Redesigning an antibody against a Rhizobium antibiotic biosynthesis monooxygenase protein

The target, an antibiotic biosynthesis monooxygenase protein from Rhizobium: MHLIQLFIPAAPQATIDIGDIIATIQREMTERHGGVTAYLNSPAKGLWSNDEGTEEDTVIVIEVMVGSLDRAWWRQYRRELERLLGQDELLVRALPVETL

The starting antibody Fv, with its heavy-chain and light-chain variable domains: VH: QVQLVQSGAEVKKPGASVKVSCKASGYTLTSPAAHWVRQAPGQGLEWMGTIWLLVGITNYAQKFQGRVSMTRDTSTSTVYMELSSLRYEDTAVYYCARGPEIDDDDDDDYSGDYLEYWGQGTLVTVSS VL: QSVLTQPASVSGSPGQSITISCTGTSSYNIENNYISWYQQHPGKAPKLMIYEDSKRASGVSSRFSGSKSGNTASLTISGLQAEDEADYYCFSIFSVTNLVFGGGTKLTVL

The two are predicted to dock like this:
Amino acid sequence: MHLIQLFIPAAPQATIDIGDIIATIQREMTERHGGVTAYLNSPAKGLWSNDEGTEEDTVIVIEVMVGSLDRAWWRQYRRELERLLGQDELLVRALPVETL
Amino acid sequence: QVQLVQSGAEVKKPGASVKVSCKASGYTLTSPAAHWVRQAPGQGLEWMGTIWLLVGITNYAQKFQGRVSMTRDTSTSTVYMELSSLRYEDTAVYYCARGPEIDDDDDDDYSGDYLEYWGQGTLVTVSS
Amino acid sequence: QSVLTQPASVSGSPGQSITISCTGTSSYNIENNYISWYQQHPGKAPKLMIYEDSKRASGVSSRFSGSKSGNTASLTISGLQAEDEADYYCFSIFSVTNLVFGGGTKLTVL
């Protein structure tokens, strides 16, 4: 099994409703993989990447458990999110995990 | 060779809905979004909305908010646009369009800010 | 009326060069946004001609060139031919909710 982590900036382009995007991701991932967990605040990423003067330093972390890792599919998913959010580089990680 | 094939022409009455399909084939790489563009007789091109194919997010032009719905079926490589509460001024040719294919090994030079592939168009006539 | 302004029509004789302009506004400034150009013959789908301001799409004649200076993009067609008679549209993405075609330019070859 793998844990997928999506690190989404809380304040993307001004015309984007990040709440709607997060809700859609949660709905789609629940249907595809049976569940998703969203962390609405993640100060660890914000601290390391704090830029000068931004008032919104948080990232939203979405975690998805998958039975198998389709690397090509997740790379393309990342690229769609990058374009949708206007980000040059979005962090997506896959960690091998065991459930007990 | 990428092809976008749309459903056939339709005649509808005012107040009805129409659903147009667009099936993609021939992709060797993926393309992240599908767009719908319409053209009323003798008029210019007008963007209606975008659907992001893996994420499933839709973005609609303000003019169509509340009347348009875009969906996709990934198993058939088909996108759909549904326009409700049809008016006479909705008579138009409706196009699907997609941007360039994206190499998943390439952090790429391609902006994706252009429409490389176009469907043949679907004429929707709203008439009583 | 589109926020990307094109002349309604332009004309030229065979062998001449013509230029079609596309100008943004202060709120819809194209200086830092890519412009693409589309050709449309009657009854046909649009065809991509130029992307990323100046790059020719695959199979497009070298007679077609694009440029951009400040808030104005230009499509130039050299060695004008009868088959170039069509409608031409510029296009830009200002945000994921704001994708805009120019009003279109009818090119007549006399």

Every structure and binding outcome here is a computed prediction, and none comes from an assay. Residues are numbered sequentially along each chain, not by an antibody numbering scheme.

The site is mostly helical. It includes the target's stretch from W73 to L84, the helical residues I21, T24, I25, E28 and R32, and the loop residues T15 and I16. In the starting model, the heavy-chain loop CDR-H2 lies against both helical regions, CDR-H1 meets target Q76, E80 and R83, and CDR-H3 reaches target R79 and R83. Light-chain V96 touches target I16 and L84. Each variant is built from the current lead, the best design so far, and compared with it.

1. With heavy-chain G56I/D103N/D107V, is the binder predicted to become less sticky toward the target? Yes, far less. In the lead, heavy-chain G56 of CDR-H2 grazes target T24, while in CDR-H3, D103 grazes target R79 and D107 has no lasting partner. The variant cannot be placed reliably on the target. Isoleucine may crowd a spot that suits glycine, and losing negative charge near an arginine-rich surface may hurt, but these effects cannot be separated.

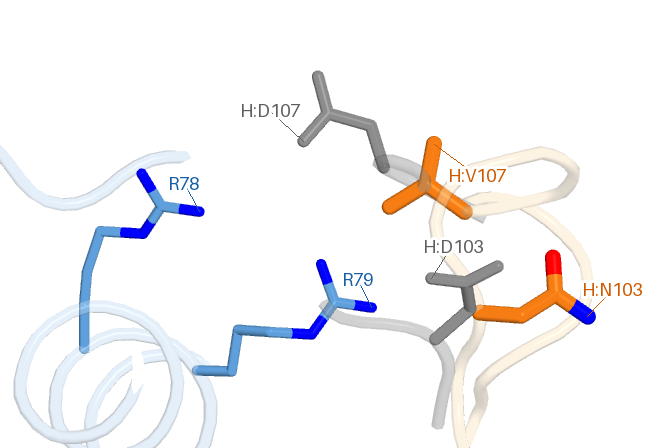
Heavy-chain D103N and D107V laid onto the earlier design's pose near target R78 and R79, with old side chains gray, new ones orange and target residues blue. Only one of the repeated predictions is pictured each time, with dashes for its possible hydrogen bonds; the text goes by what most predictions agree on, which may be fewer bonds.

2. Which is expected to bind more tightly, the heavy-chain D104E variant or the current lead? Neither; they look equivalent. The CDR-H3 aspartate only brushes target A72 and R75, and the longer glutamate finds no regular partner. Heavy-chain D106 gains a salt bridge to target R79 and heavy-chain S111 a backbone hydrogen bond to target R83, without a net benefit. The lead stays.

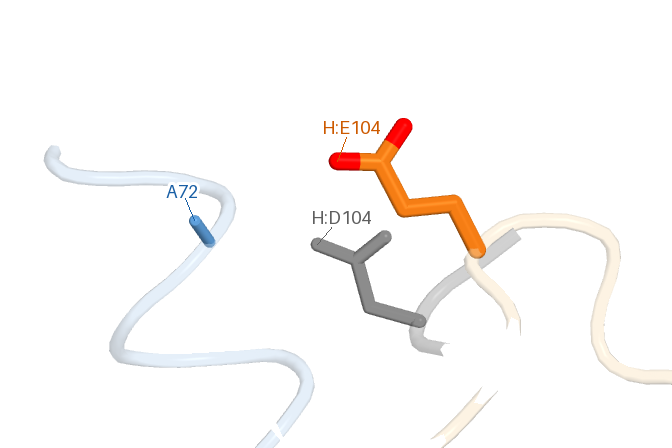
Heavy-chain D104E beside target A72.

3. If heavy-chain T30N/P32D/L54F were the only change to the current lead, would predicted binding stay the same? No, it would fall sharply. In the lead's CDR-H1, T30 rests against target Q76, and P32 against target E80 and R83. Heavy-chain L54 nestles among target W73, Q76, Y77 and E80. The variant yields no trustworthy complex. Aspartate could repel target E80, or phenylalanine could be too large for the leucine's place, but no single substitution can be blamed.

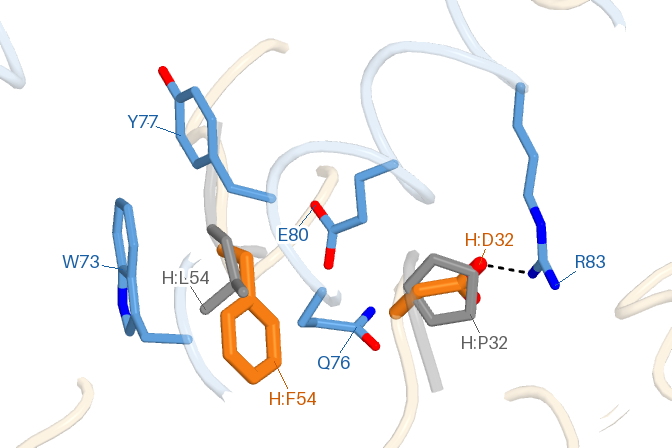
Heavy-chain P32D and L54F with target W73, Q76, Y77, E80 and R83.

4. Does heavy-chain D106L make the modelled binder less sticky? No, it is about equally sticky. The aspartate in CDR-H3 makes only glancing contact with target R79, and leucine makes no sustained contact. This charge appears dispensable, and the hydrophobic replacement finds nothing to bury itself against. The lead is kept.

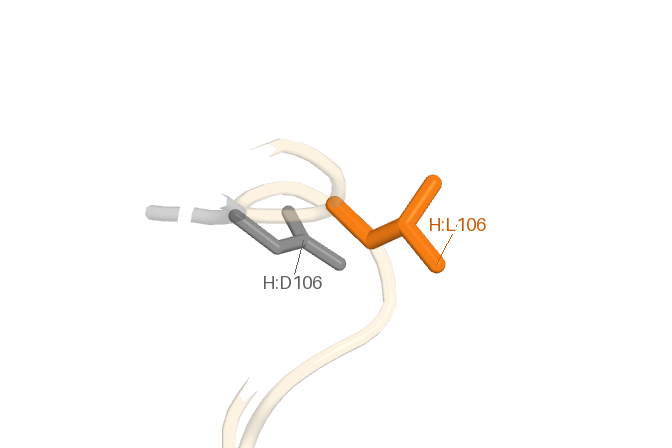
Heavy-chain D106L, with no target residue close enough to be drawn.

5. Compare the heavy-chain W52V variant with the current lead: which has the tighter predicted binding? The lead, by a wide margin. The CDR-H2 tryptophan lies across target E80, R83 and L84, where its broad ring can cover both the leucine and the hydrocarbon stems of the charged side chains. With valine, no dependable binding arrangement emerges. Since this is a lone substitution, it marks the tryptophan as a likely anchor that a small hydrophobic residue cannot replace.

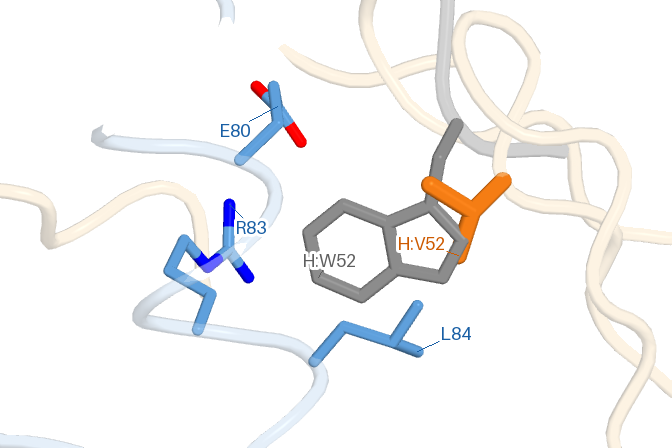
Heavy-chain W52V facing target E80, R83 and L84.

6. Would computed binding hold level if heavy-chain D107T were the only difference? Yes, it would be about the same. Neither aspartate nor threonine at this CDR-H3 position holds on to the target, although neighboring heavy-chain D106 picks up a salt bridge to target R78. The loop's run of aspartates seems able to spare one charge. The lead is unchanged.

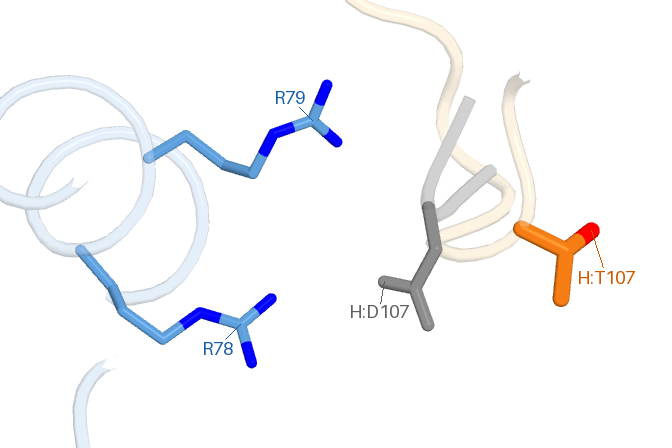
Heavy-chain D107T near target R78 and R79.

7. Is the heavy-chain I102D variant predicted to lose stickiness? No, it stays roughly level. The CDR-H3 isoleucine leans on target R79 and R83; aspartate forms salt bridges with both and touches target Q76. Heavy-chain Y110 also settles against target R83, while light-chain V96 loses target I16. Exposed salt bridges must pay for displacing water, which may be why they do no better here than nonpolar contact. Isoleucine stays in the lead.

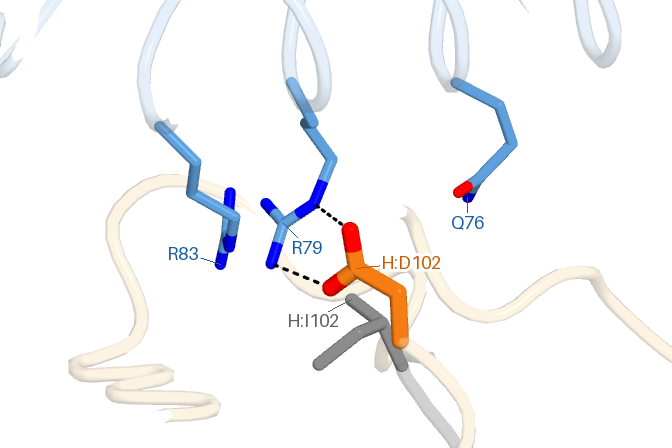
Heavy-chain I102D with target Q76, R79 and R83.

8. Between the heavy-chain G112L variant and the current lead, which is modelled as the tighter binder? Neither stands out. Glycine in CDR-H3 just reaches target R83, whereas leucine presses against it. Heavy-chain D113 gains a salt bridge to that arginine, and heavy-chain V55 and Y110 gain contact with target L84 and R79, respectively. Light-chain V96, however, lets go of target L84. The contacts rearrange without evident profit, and the substitution is not kept.

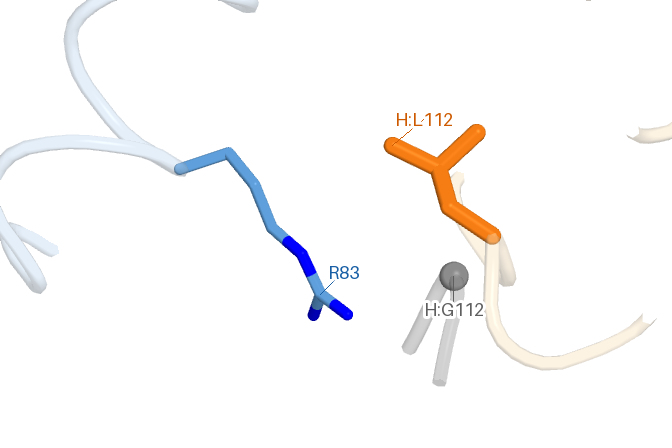
Heavy-chain G112L beside target R83.

9. If heavy-chain I57V were the only difference from the current lead, would predicted binding remain the same? No, it would increase. Both side chains at this CDR-H2 position sit against target I21, T24 and L84, so the contacts do not explain the gain. Valine is still hydrophobic and branched but is one carbon smaller, and may fit this largely nonpolar patch with less strain. The variant becomes the current lead.

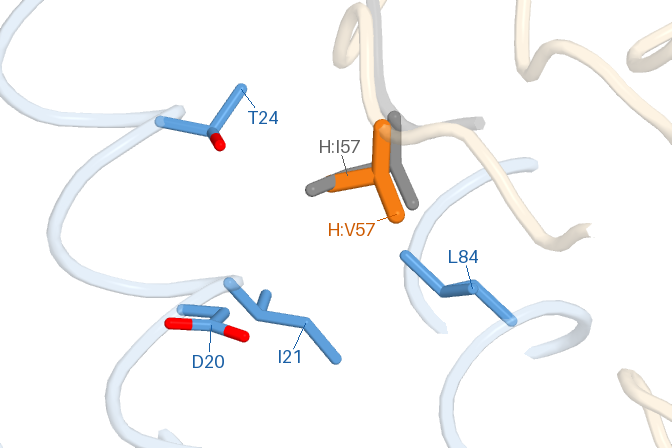
Heavy-chain I57V among target D20, I21, T24 and L84.

10. With heavy-chain W52R, is the binder expected to become less sticky? Yes, drastically so. The tryptophan's contacts with target E80, R83 and L84 give way to a model with no settled placement. Arginine could in principle pair with target E80, but it would also bring positive charge next to target R83 and cover target L84 poorly. Together with the valine result, this suggests a need for a broad, uncharged ring surface.

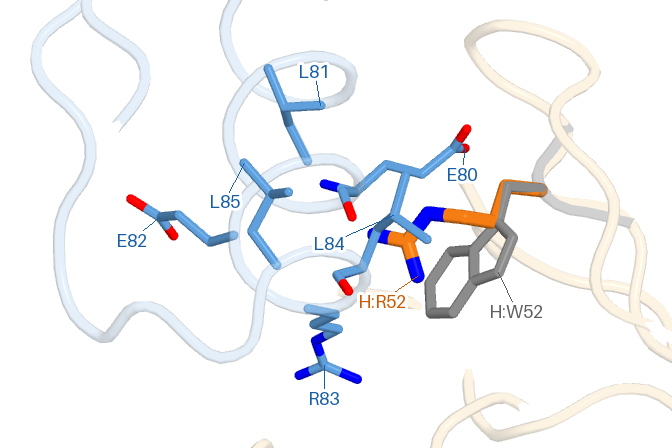
Heavy-chain W52R laid onto the earlier design's pose, with target residues E80 through L85.

11. Which is predicted to grip the target more tightly, the heavy-chain G56T variant or the current lead? The lead does. Glycine lightly touches target T24 and E80, while threonine hydrogen-bonds to target E28 through backbone and side chain. Heavy-chain S31 also gains a backbone hydrogen bond to target Q76. But heavy-chain R72, in the framework, loses its salt bridge to target E28, heavy-chain V55 loses side-chain contact with target E80, and heavy-chain V57 leaves target I21. A branched side chain here seems to unsettle CDR-H2, which would also fit the earlier variant containing G56I.

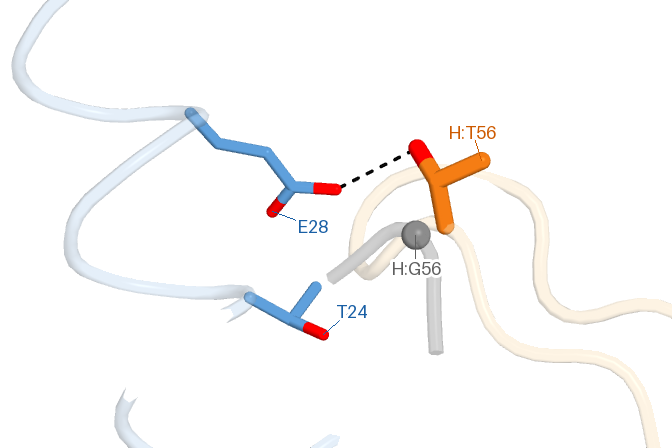
Heavy-chain G56T near target T24 and E28.

12. With heavy-chain D103F as the sole change, would modelled binding stay where it is? Yes, more or less. The CDR-H3 aspartate skims target Q76 and R79, and phenylalanine engages nothing consistently. Heavy-chain D106 gains a salt bridge to target R78. A large ring apparently offers little where it has no surface to lie against, and the lead stands.

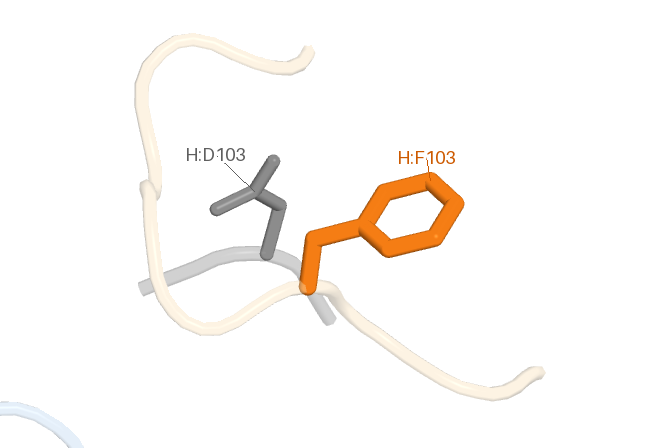
Heavy-chain D103F, with no target residue within drawing range.

13. Does heavy-chain W52F/V55N/V57Y leave the binder less sticky in the prediction? Yes, much less. In the lead, the tryptophan covers target E80, R83 and L84, heavy-chain V55 meets target Y77, E80 and L81, and heavy-chain V57 meets target I21, T24 and L84. The variant's position on the target is too uncertain to read contacts from. It shrinks the ring, makes one hydrophobic residue polar and enlarges another, all in CDR-H2. Any of these might be responsible, so whether phenylalanine alone would serve remains open.

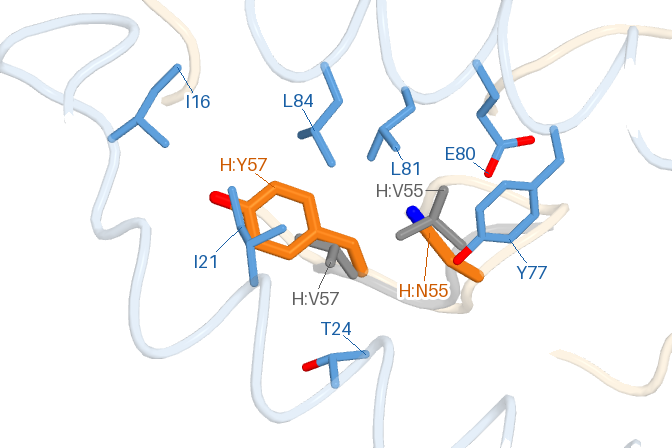
Heavy-chain V55N and V57Y laid onto the earlier design's pose, near target I16, I21, T24, Y77, E80, L81 and L84.

14. Set the heavy-chain P32L variant against the current lead: which is expected to bind more tightly? The variant. In this lead the CDR-H1 proline contacts only target E80, whereas leucine spreads across target Q76, R79, E80 and R83. Heavy-chain S31 also gains a backbone hydrogen bond to target Q76. Leucine's reach probably lets it lie along the nonpolar stems of these polar residues, and removing proline may free the loop to adjust. P32L joins I57V in the new lead.

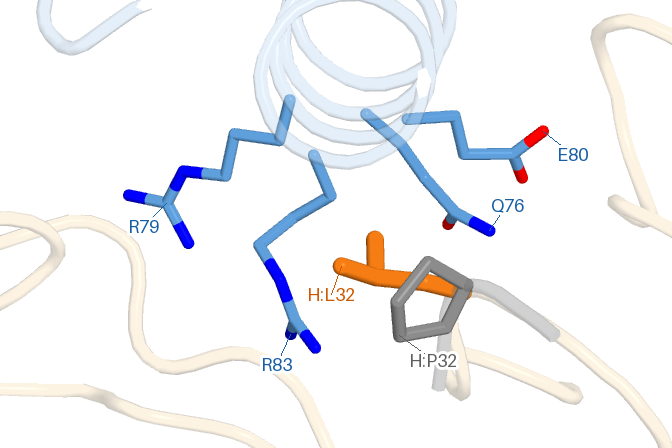
Heavy-chain P32L against target Q76, R79, E80 and R83.

15. If heavy-chain L32I/L54V and light-chain F94L were the only differences, would predicted binding be unchanged? No, it would decrease. Isoleucine keeps target E80 and R83 but loses target Q76 and R79. Heavy-chain V54 retains the leucine's partners, target W73, Q76, Y77 and E80, including the backbone hydrogen bond. Light-chain position 94, in CDR-L3, stays clear of the target either way. The shorter reach at heavy-chain position 32 is a plausible cause, though the other substitutions may contribute.

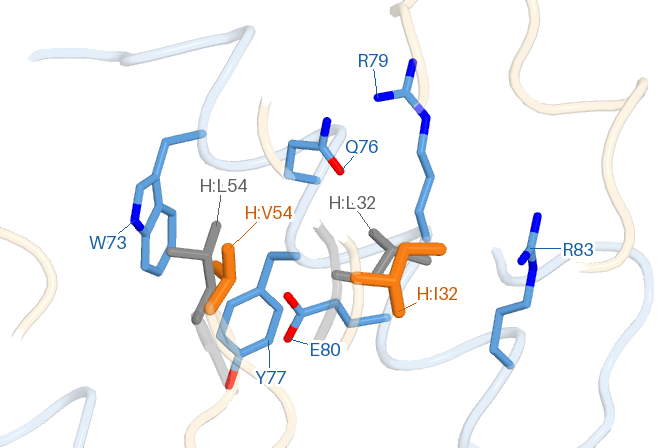
Heavy-chain L32I and L54V with target W73, Q76, Y77, R79, E80 and R83.

16. With heavy-chain L32H, does the modelled binder become less sticky? Yes, far less. Histidine touches target E80 and R83 and hydrogen-bonds to the arginine, but gives up the leucine's contact with target Q76 and R79. Heavy-chain S31 and S111 lose backbone hydrogen bonds to target Q76 and R83, respectively, and light-chain V96 loses target L84. New contacts from heavy-chain I102 to target R83 and light-chain S95 to target T15 do not compensate. A rigid polar ring seems a poor substitute for leucine's pliable hydrocarbon.

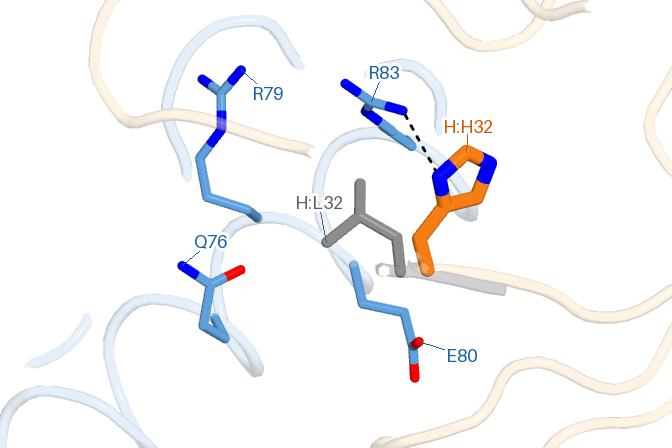
Heavy-chain L32H with target Q76, R79, E80 and R83.

17. Which has the tighter computed binding, the variant with heavy-chain G99E/I102F and light-chain S95T, or the current lead? The variant. In CDR-H3, glutamate forms a salt bridge to target R83 where glycine had no partner, and phenylalanine adds target Q76 to the isoleucine's contact with target R79. In CDR-L3, threonine grazes target T15, unlike the serine before it, and light-chain V96 gains target I16. Both the charge pairing and the ring's wider coverage could help, but the credit belongs to the set. All three substitutions enter the lead.

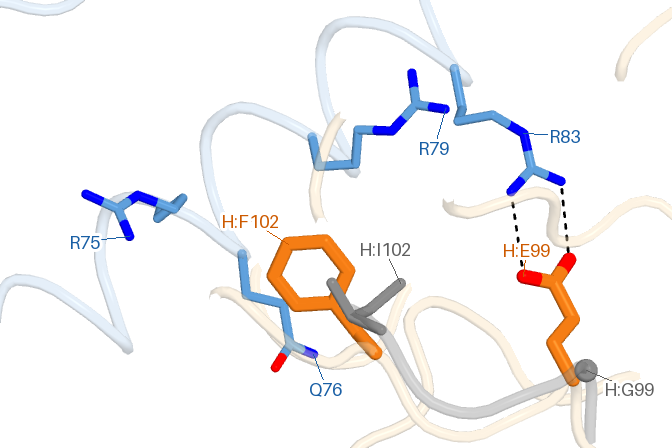
Heavy-chain G99E and I102F with target R75, Q76, R79 and R83.

18. Were heavy-chain L53M the only difference from the current lead, would expected binding remain the same? Yes, essentially. Leucine and methionine at this CDR-H2 position both hydrogen-bond to target E80 through the backbone. That interaction does not use the side chain, which probably explains why a similar-sized replacement is tolerated. The lead keeps its leucine.

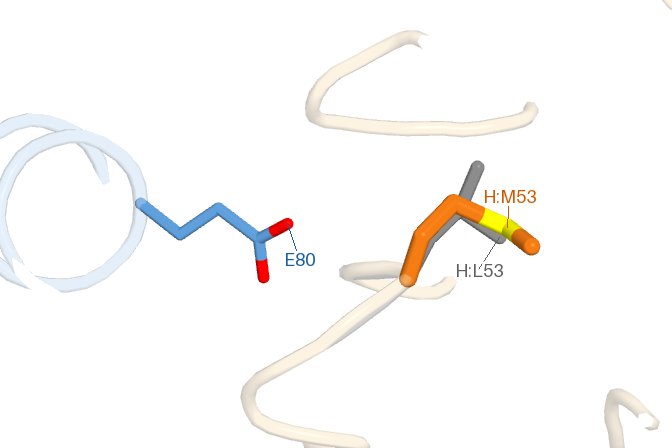
Heavy-chain L53M beside target E80.

The best design overall is variant 17, carrying heavy-chain P32L/I57V/G99E/I102F and light-chain S95T. It is predicted to bind far better than the starting antibody, and its interface is modelled with confidence.

Its sequence: VH: QVQLVQSGAEVKKPGASVKVSCKASGYTLTSLAAHWVRQAPGQGLEWMGTIWLLVGVTNYAQKFQGRVSMTRDTSTSTVYMELSSLRYEDTAVYYCAREPEFDDDDDDDYSGDYLEYWGQGTLVTVSS VL: QSVLTQPASVSGSPGQSITISCTGTSSYNIENNYISWYQQHPGKAPKLMIYEDSKRASGVSSRFSGSKSGNTASLTISGLQAEDEADYYCFSIFTVTNLVFGGGTKLTVL

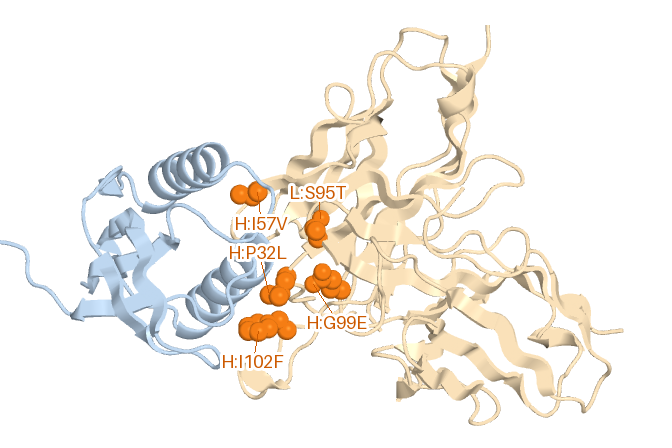
The whole final complex, with the target pale blue, the binder pale orange and side chains that differ from the start shown as orange spheres.

For this target, the predictions favor an interface built around CDR-H2. Heavy-chain W52 supplies a broad ring over target E80, R83 and L84, while the backbone of heavy-chain positions 53 to 55 hydrogen-bonds to target E80. Heavy-chain L54 and V55 provide hydrophobic contact around target W73, Y77 and L81, though neither is varied alone. Glycine is preferred at heavy-chain position 56, and a compact valine at 57 against target I21, T24 and L84. Heavy-chain R72 pairs with target E28, despite lying near the like charge of target R32.

Around this core, the models favor leucine at heavy-chain position 32, lying across target Q76, R79 and E80. They also favor the combination of heavy-chain E99 paired with target R83, heavy-chain F102 against target Q76 and R79, and light-chain T95, whose neighbor V96 covers target I16 and L84. The CDR-H3 aspartates can reach target R75, R78 and R79, but replacing them singly makes little predicted difference.

The changes to avoid, on these predictions, are a small or positively charged residue at heavy-chain position 52, a branched side chain at 56 and histidine at 32. A new hydrogen bond or salt bridge is not enough by itself, especially when it comes at the expense of close contacts already in place.